# Mutating an antibody against a rhodanese-related sulfurtransferase

The target is a rhodanese-related sulfurtransferase from Rhodospirillales.

Target sequence: MFGWFTNPAAEATLAAHVKLTAPRTIMQWIEDDSVVIVDVREENEWASAHIPGATLMPLSRFNPAAVPVDSSKRLVFHCQSGMRCGMAAAKMVEAGFDGEINRMEGGLMGWRMQGGKIATS

Starting Fv, with each chain numbered sequentially: VH: QVQLVQSGAEVKKPGASVKVSCKASGYTFTKYAIHWVRQAPGQGLEWMGYINPKDGSTKYAQNFQDRVTMTRDTSISTAYMELSRLRSDDTAVYYCARDFSLLEENTDGYWGQGTTVTVSS VL: DIVMSQSPSSLSASVGDRVTITCKSSQSLLYEIINVNALAWYQQKPGKSPKLLIYWGSVRLSGVPDRFSGSGSGTDFTLTISSLQPEDFATYYCQQGIGTWTFGQGTKLEIK

In silico complex, binder last:
Amino acid sequence: MFGWFTNPAAEATLAAHVKLTAPRTIMQWIEDDSVVIVDVREENEWASAHIPGATLMPLSRFNPAAVPVDSSKRLVFHCQSGMRCGMAAAKMVEAGFDGEINRMEGGLMGWRMQGGKIATS
Amino acid sequence: QVQLVQSGAEVKKPGASVKVSCKASGYTFTKYAIHWVRQAPGQGLEWMGYINPKDGSTKYAQNFQDRVTMTRDTSISTAYMELSRLRSDDTAVYYCARDFSLLEENTDGYWGQGTTVTVSS
Amino acid sequence: DIVMSQSPSSLSASVGDRVTITCKSSQSLLYEIINVNALAWYQQKPGKSPKLLIYWGSVRLSGVPDRFSGSGSGTDFTLTISSLQPEDFATYYCQQGIGTWTFGQGTKLEIK
């Protein structure tokens, strides 16, 4: 797998695997117990507000092999506003993950605007 | 540890060709593109092109298209850049550089040490 | 082809100064699929290979001092050194990475 700056095949691979997914869709998947949600923000951001049941995996030390992938469930990455989850998705694809990756539209801010549940640590 | 080691300095006459080698180690050679970048004395960095080592496909900068050939030998993890019809303004240091990886935290060795090519009559 | 315009071409500064270097591209460098910019910053000292400092416009590599920061998106990017150290006197390049590589012309940062 090529790096991200110079290879059209890398861009096509990302386009094949990565989707931008609305918070309301992800809420439905939570109700159906059909989603794994990974929060790639830092611990202090998590402590102040996070999605109940999400797994914290800060981008600063993100290991694709440690992601709790479940082939029977959707995989969602989120961050505060959307950028860090794209980085996490790119790392997953480079590591050889061959499934669909959902980036939460608008991050935690979009989630809150759609009335999503919030926990504090 | 990623390492790119280039062949030694070359002195050439106008009209000749030069072929610079770049031996890669510390990673799976076919996984990342190898770029070639040159730098004339006192000047900036000038991209020449890349090779995909998996299939041998190339992309060349337009001003080198007619004179450059990039190849590789996967059995010895080595990339090559050949520049033909040399002229005095081709005098430069020639670098090979590996494409960036999102999964590696250290980029020491992603650039070769450079090969000085001097073209003089 | 994407053109990279870097300014200033040279800069004279003292240890402890804050310096900024700007880079503009002729096209957006935003990879919308993952919302990152294909923009890197390099440092090069005389006689040495370029060293990558920052990728995706703002992500600092491990081992790069936190006085280095990158900002901007789309076409306009900035490298900031918040408190200049003696080892920071070098030439700096921005680089776009969409499909090909294009470098800015460089900014030589010299001691005042």

All structures and binding effects here are model predictions, and experiments might show something different.

## Heavy Y32F and L103S, light I34L

What happens when one hydroxyl goes, another arrives and isoleucine becomes leucine? The variant greatly underperforms its parent, the starting design, in silico. Heavy Phe32 in CDR-H1 loses tyrosine's hydrogen bond to target Glu94. In CDR-H3, heavy Ser103 gives up leucine's packing against target Pro64, Lys91, Glu94 and Ala95. Light Leu34 in CDR-L1 still meets target Leu14 and Gly86, so the heavy mutations seem likelier causes.

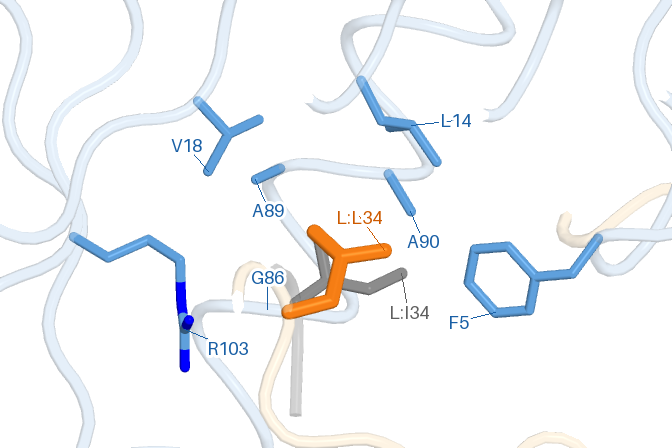
Light I34L, old side chain gray and new orange, with target residues including Leu14 and Gly86 in blue. In every panel, a dashed line is a polar contact in that particular model; the text counts only contacts that most of the models share.

## Heavy Y50H and L102V, light G97K

Can two heavy residues shrink while CDR-L3 gains a lysine? This is predicted to be severely damaging. In the parent, heavy Tyr50 in CDR-H2 rests on target Thr6, and heavy Leu102 on target Trp4, Ala90 and Lys91. The variant cannot be placed reliably, so lost packing or crowding by lysine remain guesses.

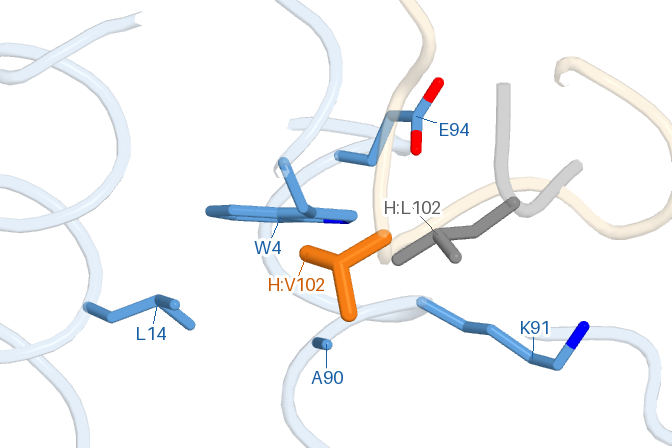
Heavy L102V laid onto the parent's pose, near target Trp4, Ala90 and Lys91.

## Heavy S101T, light Y31A and G99D

How about adding a methyl and an acid while removing a ring? The combination underperforms in silico. Heavy Thr101 keeps the hydrogen bond to target Glu94, but light Ala31 no longer reaches target Glu11. Light Asp99 contacts target Pro8 and loses the backbone bond to target Phe5, which may need glycine's flexibility.

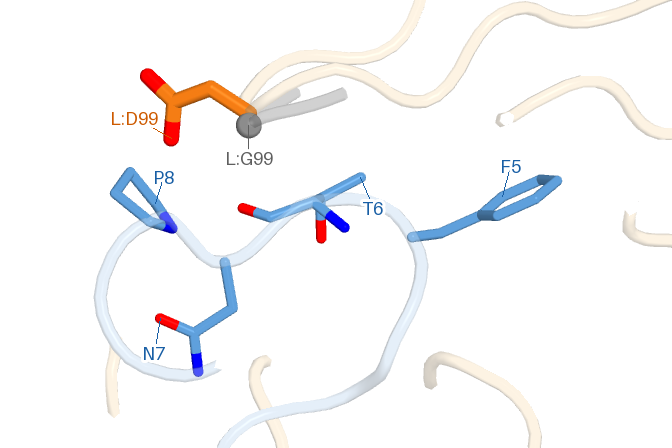
Light G99D beside target Phe5 through Pro8.

## Heavy N52Y and L103S, light I34L

Do two earlier mutations fare differently alongside a larger CDR-H2 residue? The set is again predicted to be very damaging. With no reliable pose, the new contacts are unknown. Heavy Asn52 lies against target Phe2 in the parent, where tyrosine might not fit, and heavy L103S remains a suspect.

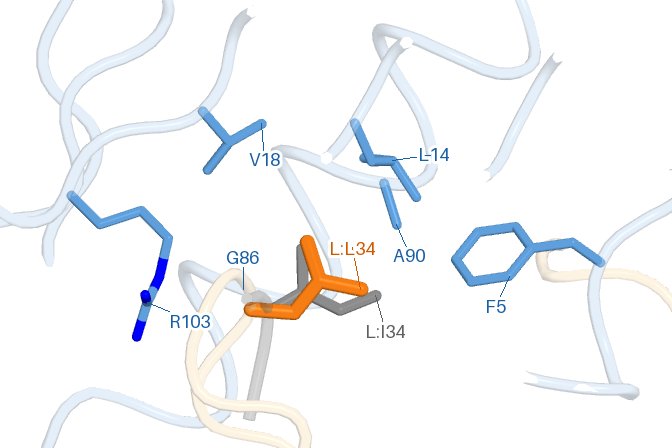
Light I34L with target Leu14, Val18 and Gly86.

## Heavy F100V, light E32H and Y55R

Does a more positive light chain suit a trimmed CDR-H3? This design underperforms in silico. Heavy Val100 and light His32 only graze the target. Light Arg55, in the framework, sits near target Lys91 and may repel it, while light Trp56 loses contact with target Ala90.

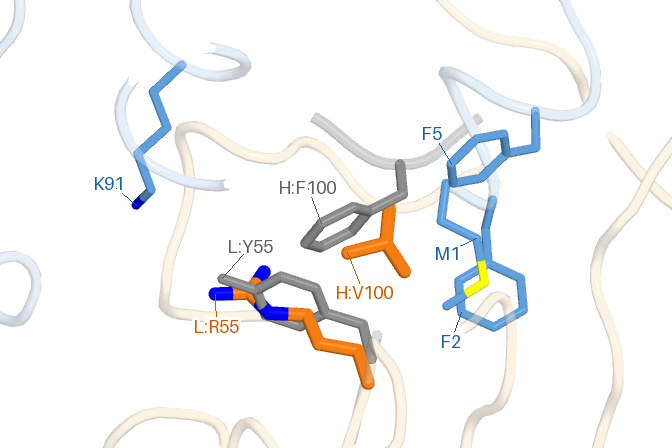
Heavy F100V and light Y55R with target Met1, Phe2, Phe5 and Lys91.

## Heavy L103F, light I34V and L39Y

What if two leucines turn aromatic and an isoleucine shortens? The predicted damage is large. Heavy Phe103 reaches target Lys91 and Glu94 but misses Pro64 and Ala95, suggesting that shape matters more than bulk. Heavy Tyr32 also loses its bond to target Glu94. Contacts at both light positions change little.

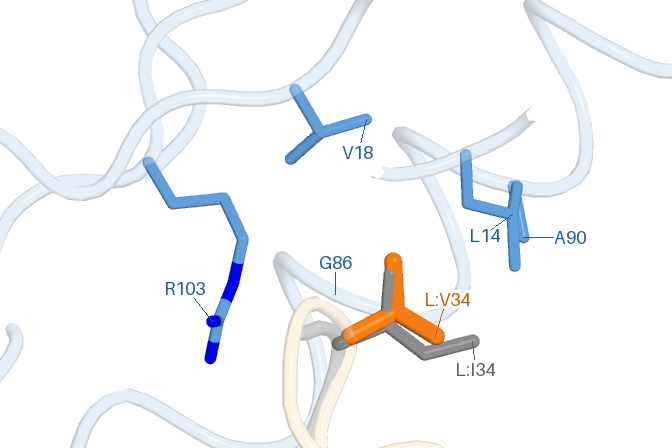
Light I34V near target Leu14 and Gly86.

## Heavy Y50S, light I34S

Can serine stand in for two larger residues? The pair underperforms in silico. Heavy Ser50 lets go of target Thr6. Light Ser34 trades target Leu14 and Gly86 for contact with Trp4 and a hydrogen bond to Glu11, apparently too little to repay the lost packing.

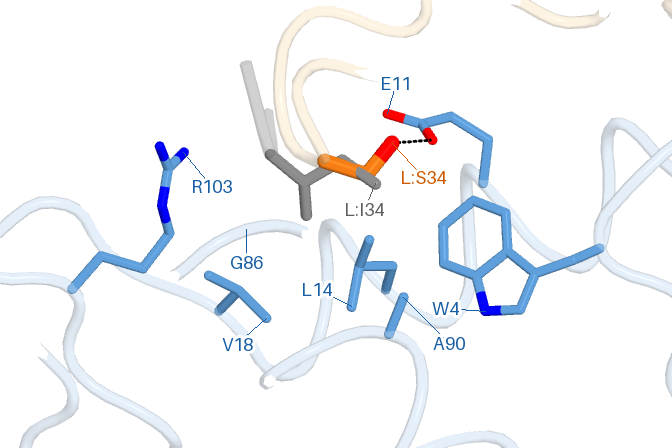
Light I34S with target Trp4, Glu11, Leu14 and Gly86.

## Heavy L103K, light I34N and N35W

How do two polar replacements and a tryptophan fare? They are predicted to be strongly damaging. No dependable pose emerges to explain why, though replacing the well-packed hydrophobic side chains of heavy Leu103 and light Ile34 plausibly contributes.

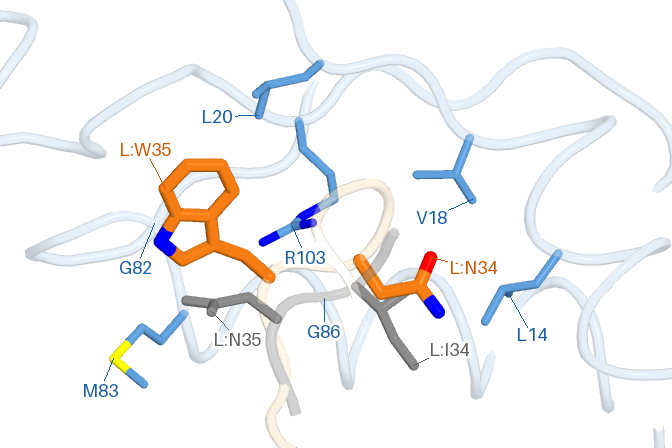
Light I34N and N35W near target Leu14, Met83 and Arg103.

## Heavy S101G, light I98N and T100G

What do two glycines and an asparagine do to the third loops? They are predicted to be tolerated, about matching the parent, which is kept. Target Glu94 loses hydrogen bonds from heavy positions 32, 101 and 102. New contacts may compensate, including heavy Leu103 against target Leu59 and a bond from light Trp101 to target Thr6.

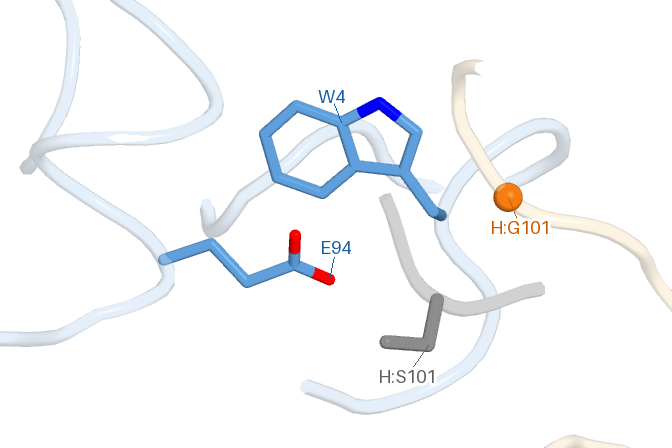
Heavy S101G with target Trp4 and Glu94.

## Heavy Y50F, light E32S and W101V

What follows from shedding a phenolic hydroxyl, a charge and an indole? The variant outperforms the parent in silico and replaces it. Heavy Phe50 keeps a ring against target Thr6 and adds Asn7, while light Ser32 only brushes target Arg103. The pose shifts, bringing target Met1 against light Val101 and heavy His35 and Ala97. Removing tryptophan may open room between the chains for the target's N-terminus, though no mutation is tested alone.

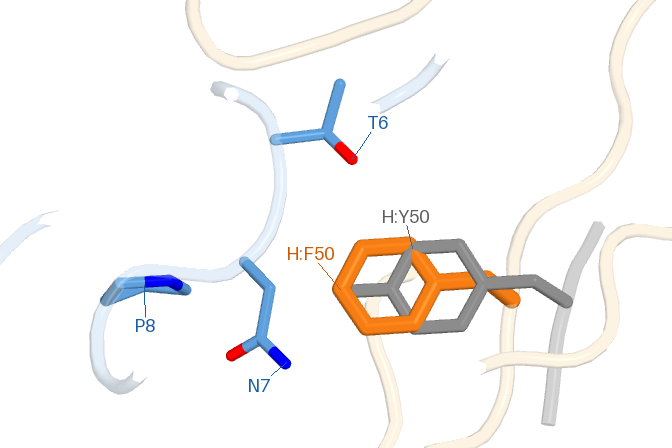
Heavy Y50F beside target Thr6, Asn7 and Pro8.

## Light I34L, N35G and W56Y

Does this leucine behave differently with a glycine neighbor and a smaller CDR-L2 ring? The trio is predicted to be advantageous and is carried forward. Light Leu34 retains target Phe5, Leu14 and Gly86, adding Val18, Ala90 and a backbone bond to Arg103. Light Gly35 may help the loop settle. Light Tyr56 keeps target Phe5 and Met87 but releases Phe2 and Ala90. The earlier losses with light I34L may therefore reflect its companions.

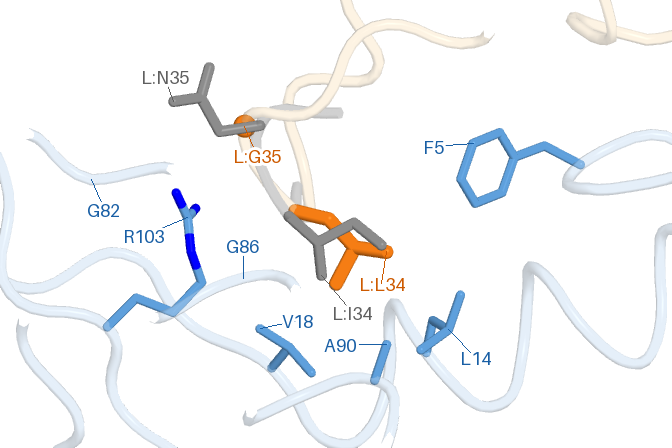
Light I34L and N35G with target Leu14, Val18, Ala90 and Arg103.

## Heavy K59I and D99T, light Y55R

What if the heavy chain loses two charges and the light gains one? In silico, the variant underperforms by a wide margin. Heavy Ile59 and Thr99 exchange hydrogen bonds to the target backbone, at Thr6 and Gly3 respectively, for packing, perhaps leaving polar groups unsatisfied. Light Arg55 loses tyrosine's contact with target Met87.

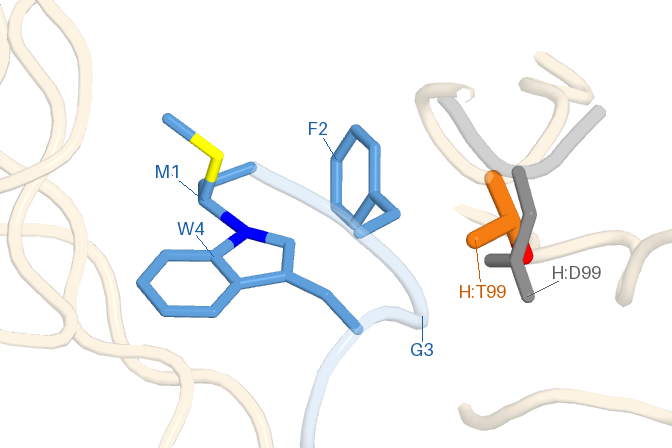
Heavy D99T beside target Met1 through Trp4.

## Heavy Y32I, light I33Q

Can CDR-H1 gain an isoleucine while CDR-L1 loses one? The exchange is predicted to be damaging. Heavy Ile32 has no hydroxyl for target Glu94. Light Gln33 bonds to the backbone of target Val18 but leaves Leu14. Either loss could be responsible.

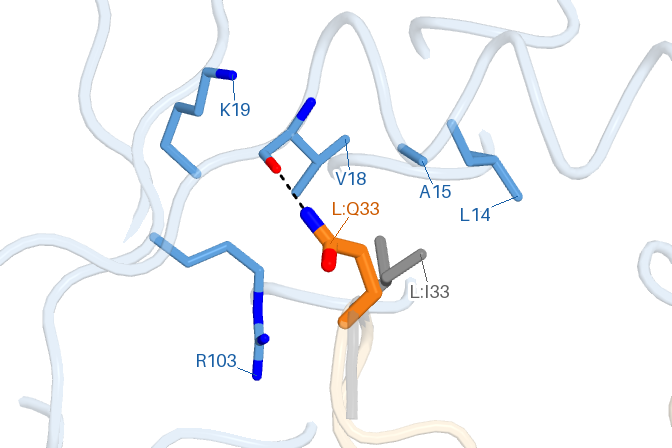
Light I33Q with target Leu14, Ala15 and Val18.

## Light Y31N and G97D

How do two short polar side chains fare in the light loops? They outperform the parent in silico and are kept. Light Asn31 stays against target Phe5 and swaps packing on Glu11 and Leu14 for a hydrogen bond to Glu11, which alanine could not offer. Light Asp97 replaces a backbone bond to target Phe5 with bonds to Gly3 and Thr6. Target Phe2 gains contacts with heavy Ala97 and Phe100, suggesting a better-seated N-terminus.

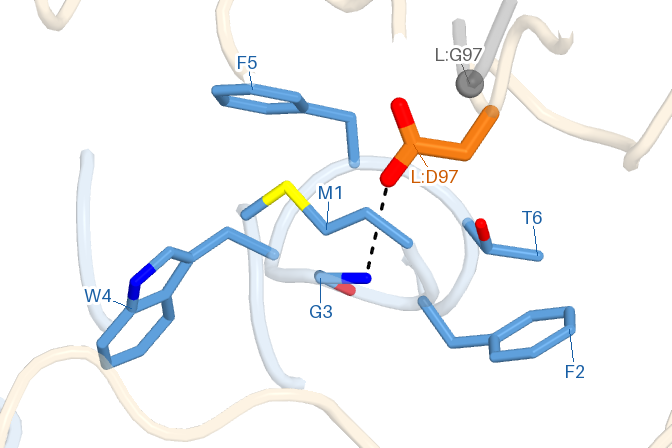
Light G97D beside target Met1 through Thr6.

## What the predictions favor

The best design combines heavy Y50F with light Y31N, E32S, I34L, N35G, W56Y, G97D and W101V, and far outperforms the start in silico.

Final sequence: VH: QVQLVQSGAEVKKPGASVKVSCKASGYTFTKYAIHWVRQAPGQGLEWMGFINPKDGSTKYAQNFQDRVTMTRDTSISTAYMELSRLRSDDTAVYYCARDFSLLEENTDGYWGQGTTVTVSS VL: DIVMSQSPSSLSASVGDRVTITCKSSQSLLNSILGVNALAWYQQKPGKSPKLLIYYGSVRLSGVPDRFSGSGSGTDFTLTISSLQPEDFATYYCQQDIGTVTFGQGTKLEIK

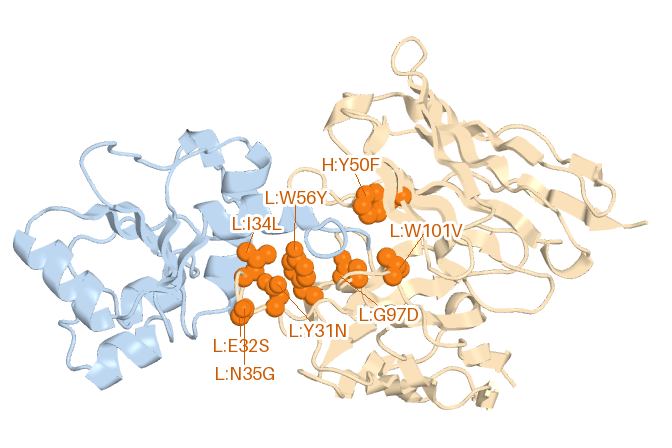
The final complex, target pale blue and binder pale orange, with mutated side chains as orange spheres.

The predictions favor room between the chains for the target's N-terminus, with a small hydrophobic residue at light 101 and a ring at heavy 50. Heavy Lys59 and light Asp97 supply hydrogen bonds to that segment's backbone.

Against the target's helices, they favor aliphatic side chains at light 33 and 34 and leucines at heavy 102 and 103. Polar partners flank these: heavy Tyr32 for target Glu94, and light Asn31 for target Glu11.

They disfavor replacing heavy Leu103 or Tyr32, making light 34 polar, or putting arginine at light 55. Because every trial combines mutations, each single-position preference is an inference.